# A minibinder for a transposase family protein from Phaeodactylibacter sp.

The target, a Phaeodactylibacter transposase family protein: MRTEHFFAQLLQLEKPYSVSSVKYDQGPKGQIMSVAVEIEIEKDYRPPTEPGVKVSRHDVEKRAWRHLDLFQYPCYLHCAVPKFKYDDGHKQWYKTMEVPWARAQSGFTLLFEHLVMSLLEVHGCPAQVAQSIKEYPQRV

The starting binder: SPEETLKIVVESAAVIYEAFLELKKKGPFSLKELKELAKKRLEDFLKEKYPDAYDSIMAAFEKTPIDEYYALN

Structure prediction before any mutation:
Amino acid sequence: MRTEHFFAQLLQLEKPYSVSSVKYDQGPKGQIMSVAVEIEIEKDYRPPTEPGVKVSRHDVEKRAWRHLDLFQYPCYLHCAVPKFKYDDGHKQWYKTMEVPWARAQSGFTLLFEHLVMSLLEVHGCPAQVAQSIKEYPQRV
Amino acid sequence: SPEETLKIVVESAAVIYEAFLELKKKGPFSLKELKELAKKRLEDFLKEKYPDAYDSIMAAFEKTPIDEYYALN
Repeated sequence: MRTEHFFAQLLQLEKPYSVSSVKYDQGPKGQIMSVAVEIEIEKDYRPPTEPGVKVSRHDVEKRAWRHLDLFQYPCYLHCAVPKFKYDDGHKQWYKTMEVPWARAQSGFTLLFEHLVMSLLEVHGCPAQVAQSIKEYPQRV
Repeated sequence: SPEETLKIVVESAAVIYEAFLELKKKGPFSLKELKELAKKRLEDFLKEKYPDAYDSIMAAFEKTPIDEYYALN
């Protein structure tokens, strides 16, 4: 399986999203410090609008999100996210495209957040820890 | 080389992901079942294609909470 295809499948990416490259950042000795997954959005993509509303690409914002680690390597998603301009003939407004792998204004992917929440369920409740100790005396 | 290391690591992660997809098709499964299948598939893959990386990748696999990465619902 090609590297780009693996990340696209894991993230369940469909049009207009694709993984364009998988890169890495190097430290002072040439070692891999982190993995960077570059995601592209089709340049001709426009969100659906109601009749009478025109939409155009206004700007792009380069963003990064912490994703699940690739073995020992921190992994980040990178994408130039478009901001769209809407015009109904009377007013204009702007909206940054929402990406499917993260909540608005989050620096973490949904999968990373899910991992964190799962860990908190196991370790973050004192009553659960005490109950677990009572259920598994032979395992301690 | 860093490029070869990244390639091996990504191909190894893909083997683990394919084990997850295989179990998902068969119905409900435990995280223990996933780790056991993924370990077997990864060992076989590395012995065949990247025998020199076997020890290092298997050590990294055992330390990675991969079963939590594919948490079910």

All structures and outcomes here were computed, and none was measured in an experiment.

## The binder's third helix

The first candidate put asparagine in place of Asp67, and was predicted to bind more avidly than the starting design. Neither side chain held a steady contact with the target, so the removal of this negative charge had no clear explanation at the interface. This candidate became the reference, the design to beat.

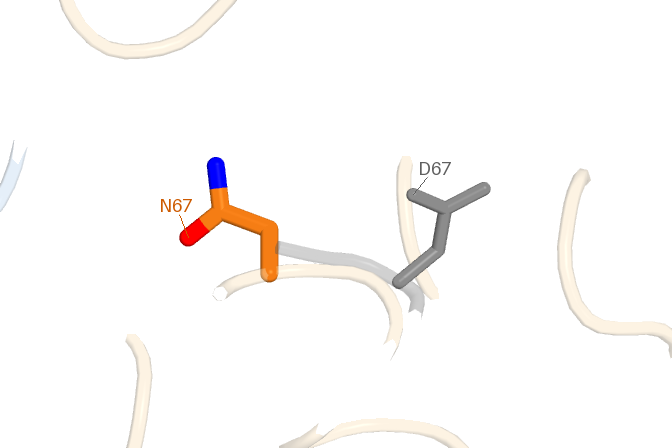
Asparagine in place of Asp67, with the old binder laid onto the new pose, old side chain gray and new orange; target residues, blue in close-ups, lie too far away to be drawn. Dashes in these pictures mark polar contacts in a single prediction; only those that persist from model to model count as bonds in the text.

Next came tyrosine in place of Lys63, which won against the reference on predicted affinity. The lysine had made no steady contact, and the tyrosine only grazed target Phe71. Elsewhere, binder Leu6 and Tyr17 picked up packing against target Val35 and Phe6, so the benefit may have been indirect. The swap was kept.

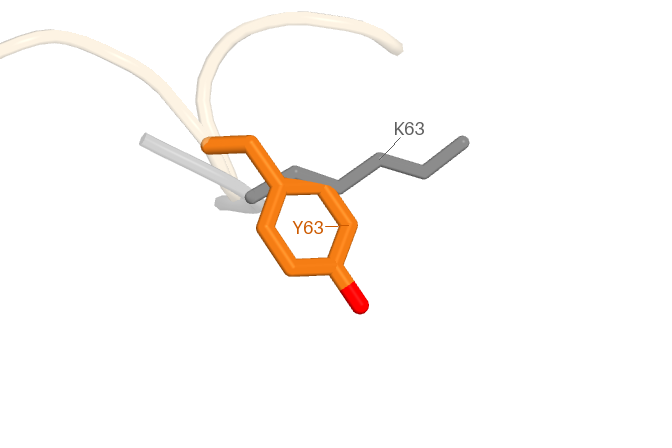
Tyrosine in place of Lys63, with no target residue near enough to draw.

Carrying tyrosine in place of Phe61, phenylalanine in place of Tyr69 and arginine in place of Leu72, the binder was probably far weaker than the reference. The new rings rested on target Phe71 and Leu68, respectively, but the arginine lost the leucine's packing against target Leu111 and His114, and the pose shifted. A charge may have suited that greasy spot poorly, although no one swap could be blamed. All three were dropped.

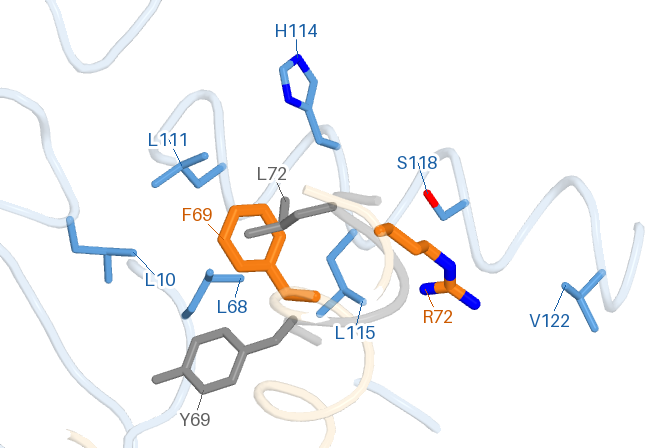
Arginine in place of Leu72 and phenylalanine in place of Tyr69, with target residues including Leu68, Leu111 and His114.

With phenylalanine alone in place of Leu72, the binder appeared in the model to bind less tightly. The ring lost target Leu111 and only brushed His114. Being hydrophobic was apparently not enough here, and the leucine's shape mattered too. Leu72 stayed.

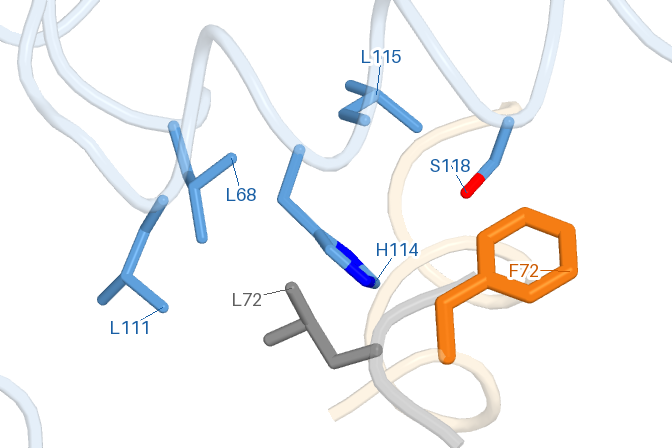
Phenylalanine in place of Leu72, near target Leu111, His114 and Leu115.

## Around target Phe6 and Phe71

Phenylalanine in place of Tyr17, together with arginine in place of Lys39, was expected to make the binder more potent at binding. In the first helix, the tyrosine had lain against target Phe6 and Leu10, and the phenylalanine lay against Gln9 and Leu10. Position 39, in the second helix, had no steady contact either way. Shedding a hydroxyl may have suited this largely nonpolar patch, but the swaps were not tested apart. Both entered the reference.

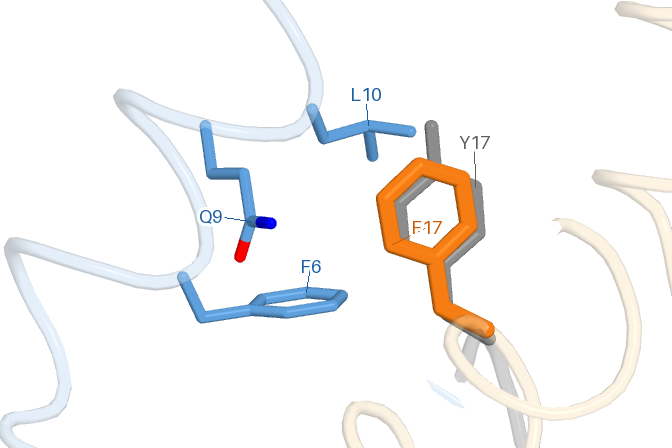
Phenylalanine in place of Tyr17, beside target Phe6, Gln9 and Leu10.

A candidate with isoleucine in place of Val10 and arginine in place of Ala60 was predicted to bind far less avidly than the reference. The isoleucine added target Phe7 and Leu70 to the valine's partners, Thr3 and Phe6. The arginine kept the alanine's contact with target Phe71, reached Gln72 and hydrogen-bonded to Tyr73. These added contacts did not account for the loss, and the pair was set aside.

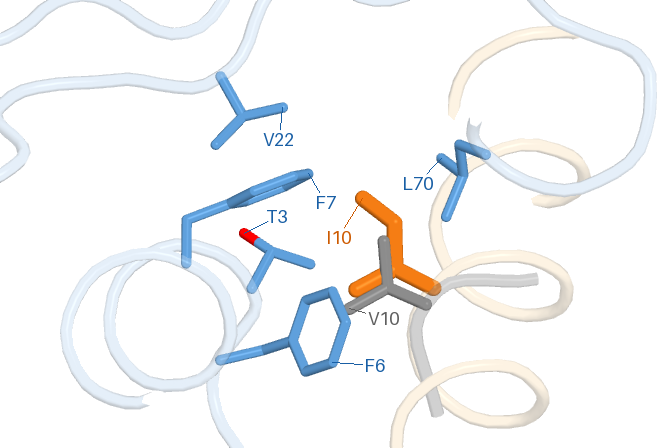
Isoleucine in place of Val10, among target Thr3, Phe6, Phe7 and Leu70.

Tyrosine in place of Ser56 lost to the reference on computed affinity. The serine, in the third helix, had no steady partner, whereas the tyrosine hydrogen-bonded to target Gln72 and Tyr73. Such bonds must repay the cost of stripping away water, and perhaps these did not. The serine was retained.

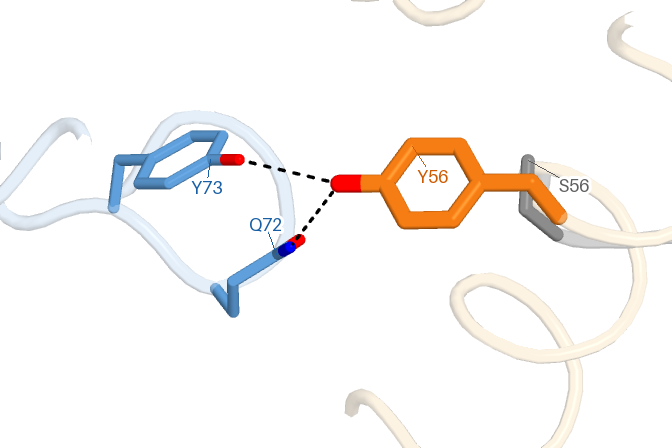
Tyrosine in place of Ser56, with target Gln72 and Tyr73.

Carrying only isoleucine in place of Val10, the binder was again predicted to be far weaker than the reference. It made the same extra contacts with target Phe7 and Leu70, so this swap was sufficient for a large loss. One added methylene probably overfilled a snug site. The valine remained.

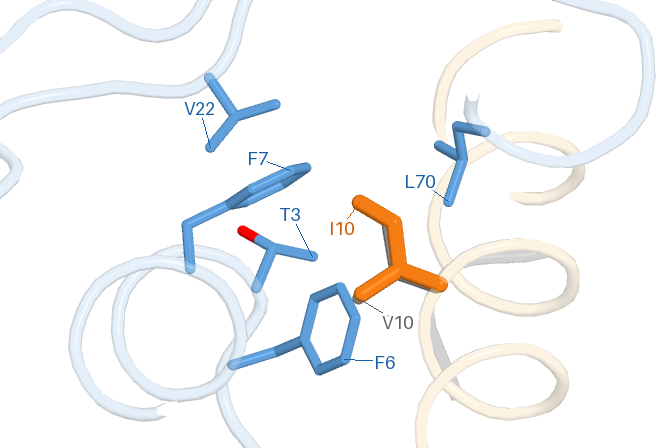
Isoleucine in place of Val10, with target Thr3, Phe6, Phe7, Val22 and Leu70.

With arginine in place of Ala60, alanine in place of Pro65 and methionine in place of Glu68, the binder was modelled as binding more tightly. The arginine extended from target Phe71 to Gln72, while neither of the other new residues made steady contact. Binder Tyr63 now packed against target Asp69 and Phe71 and hydrogen-bonded to the aspartate. Replacing a proline may have steadied the third helix, and losing the glutamate removed a charge near hydrophobic target residues, but the credit could not be divided. All three were carried forward.

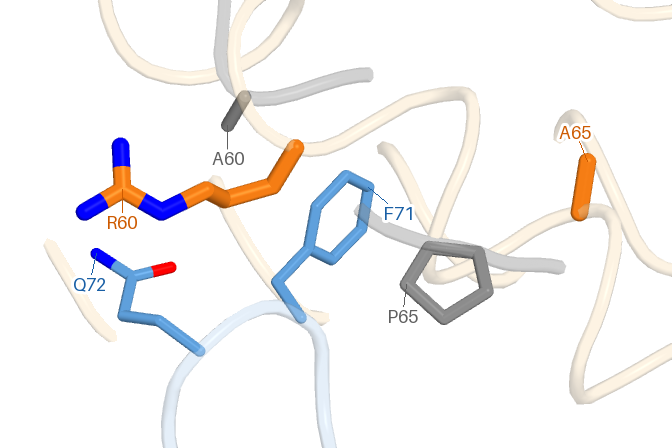
Arginine in place of Ala60 and alanine in place of Pro65, with target Phe71 and Gln72.

## Along the first and third helices

Asparagine in place of Val10, tryptophan in place of Asn67 and glutamine in place of Tyr70 together left the binder far less potent in the prediction. No reliable pose emerged, so the new contacts could not be read. In the reference, the valine had met target Thr3 and Phe6, Asn67 had met Leu115, and the tyrosine had covered Ser118, Leu119 and Val122. Making two packing residues polar while adding a bulky ring plausibly disrupted the fit. None was adopted.

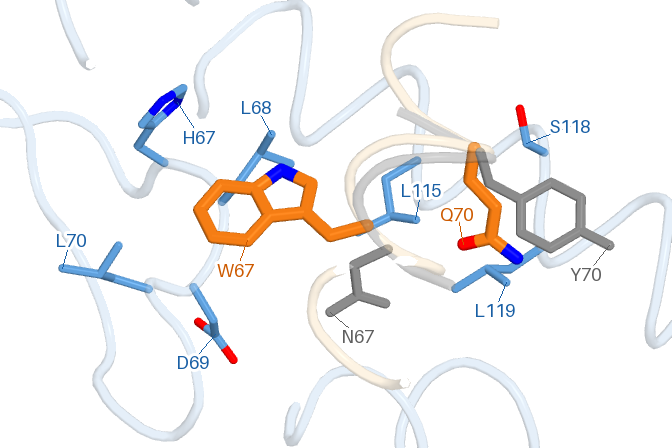
Glutamine in place of Tyr70 and tryptophan in place of Asn67, laid onto the earlier pose near target Leu115, Ser118 and Leu119.

The candidate with lysine in place of Arg60 was expected to bind about as well as the reference. Both long, positive side chains lay against target Phe71 and Gln72, suggesting that the arginine's particular tip was unnecessary. The reference stood.

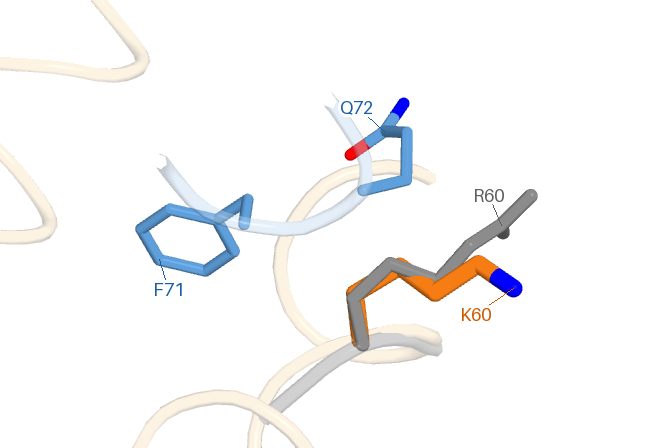
Lysine in place of Arg60, beside target Phe71 and Gln72.

Aspartate in place of Ser12, paired with serine in place of Tyr63, tied on predicted affinity. Position 12 still touched target Phe71, but position 63 lost both that contact and its hydrogen bond to target Asp69. Binder Thr64 gained a hydrogen bond to the Phe71 backbone, which may have compensated. Neither swap was kept.

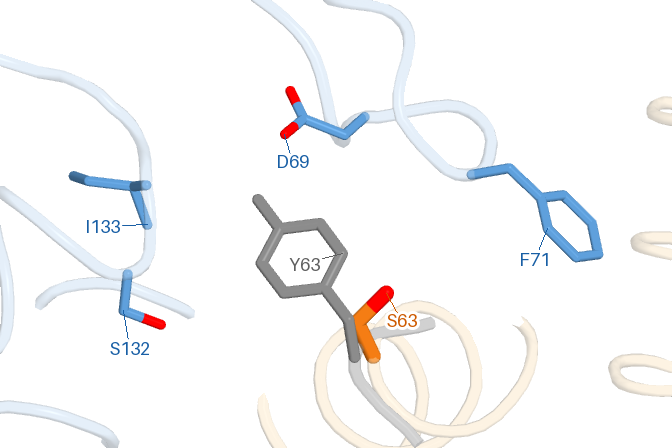
Serine in place of Tyr63, with target Asp69, Phe71, Ser132 and Ile133.

Carrying aspartate in place of Glu11, valine in place of Ile57 and proline in place of Asn73, the binder was probably about as strong as the reference. Position 11 still only skimmed target Met1, and the valine still reached target Phe71. The proline lost a backbone hydrogen bond to target His114, but binder Ala71 formed one instead. With contacts so similar, the tie was unsurprising, and the reference was unchanged.

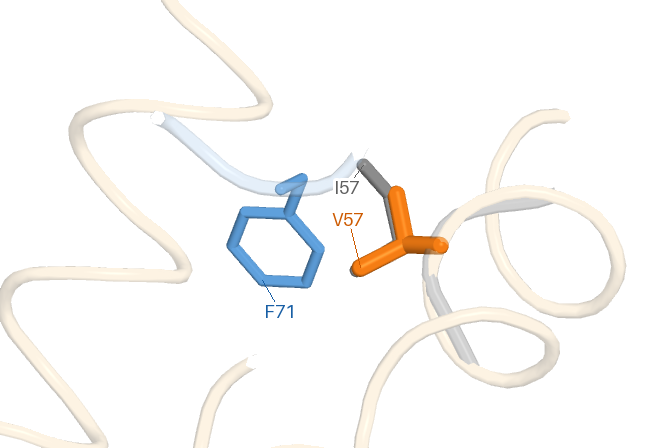
Valine in place of Ile57, next to target Phe71.

With phenylalanine in place of Glu11, isoleucine in place of Glu18 and glycine in place of Asn73, the modelled binder held on about as tightly. The ring settled against target Met1, while position 18 lost its faint contact there. Once more, binder Ala71 took over the backbone bond to target His114. These positions seemed peripheral, and the swaps were left out.

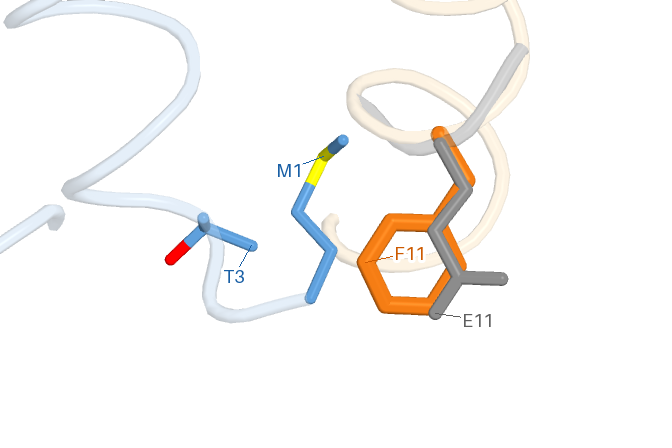
Phenylalanine in place of Glu11, near target Met1 and Thr3.

Phenylalanine in place of Tyr70 was predicted to leave the binder about equally potent. The ring still covered target Ser118, Leu119 and Val122, and the backbone hydrogen bond to Ser118 survived, though the one to His114 did not. The hydroxyl therefore looked dispensable, but the reference kept its tyrosine.

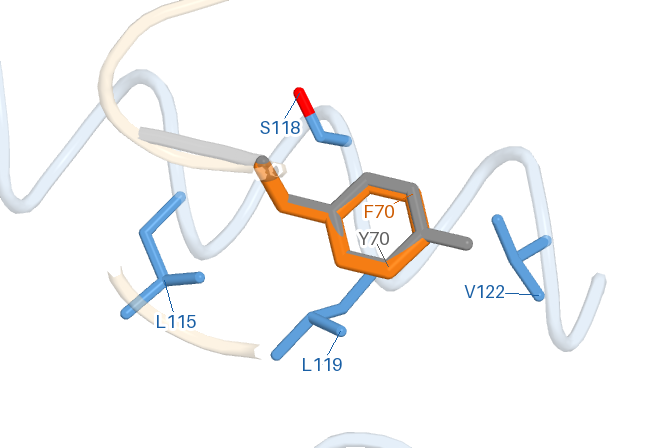
Phenylalanine in place of Tyr70, against target Ser118, Leu119 and Val122.

The candidate with leucine in place of Ala13 was likely to bind about as well as the reference. It added target Leu70 to the alanine's partners, Phe6 and Phe71, while binder Val9 lost touch with Phe71. One contact may simply have replaced another, and the alanine stayed.

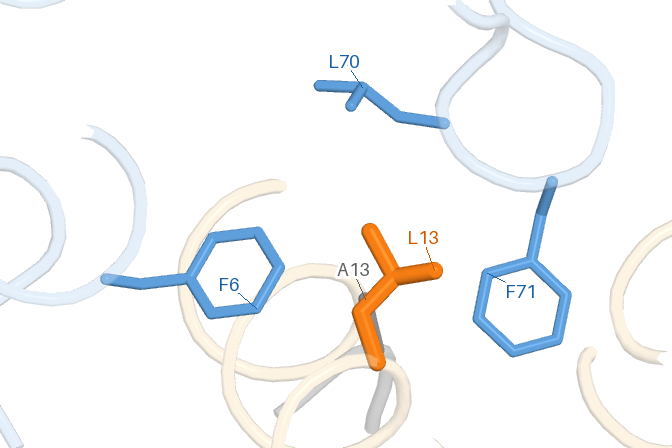
Leucine in place of Ala13, among target Phe6, Leu70 and Phe71.

Lysine in place of Tyr63, restoring the starting residue, tied with the reference on computed affinity. A salt bridge to target Asp69 replaced the tyrosine's hydrogen bond and packing. The tyrosine's earlier advantage thus seemed to depend on the surrounding sequence. The reference was retained.

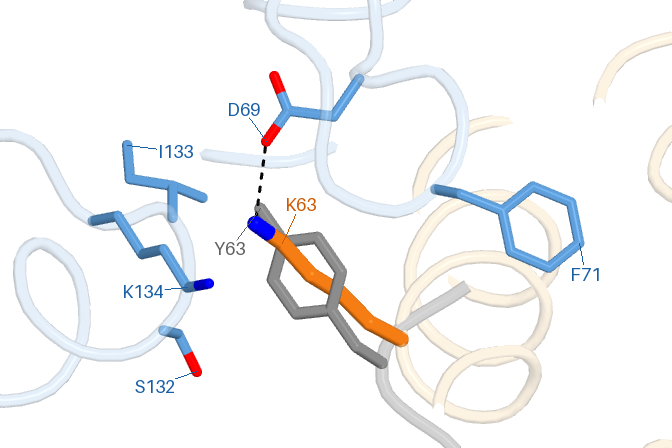
Lysine in place of Tyr63, with target residues including Asp69 and Phe71.

## The whole interface

The best design overall was: SPEETLKIVVESAAVIFEAFLELKKKGPFSLKELKELARKRLEDFLKEKYPDAYDSIMARFEYTAINMYYALN

It carried Phe17, Arg39, Arg60, Tyr63, Ala65, Asn67 and Met68 as its swaps. It was predicted to bind far better than the starting design, with a confidently modelled interface.

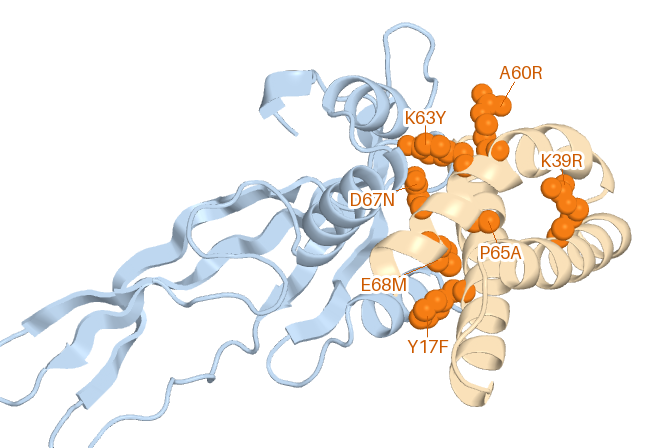
The final complex, with the target pale blue, the binder pale orange and side chains that differ from the start as orange spheres.

The predictions favored a closely fitted, mostly hydrophobic face on two helices. On the first, that meant valine at position 10 against target Thr3 and Phe6, alanine or leucine at 13, and an aromatic ring at 17 against target Leu10. Binder positions 2 to 6, never varied, met target Tyr24, Ile32 and Val35.

Target Phe71 was a hub for both helices, touching binder positions 9, 12, 13, 57, 60, 63 and 64. Arginine and lysine served alike at 60, as did tyrosine and lysine at 63, facing target Asp69. Farther along the third helix, the predictions favored neutral asparagine over aspartate at 67, accepted either tyrosine or phenylalanine at 70 against target Leu119 and Val122, and preferred leucine at 72 against target Leu111.

They argued most strongly against isoleucine at 10, and also against phenylalanine at 72 and tyrosine at 56. Polar replacements at 10, 70 and 72 were suspect, though tried only alongside other swaps. On this target, the right size and shape appeared to matter more than extra contacts.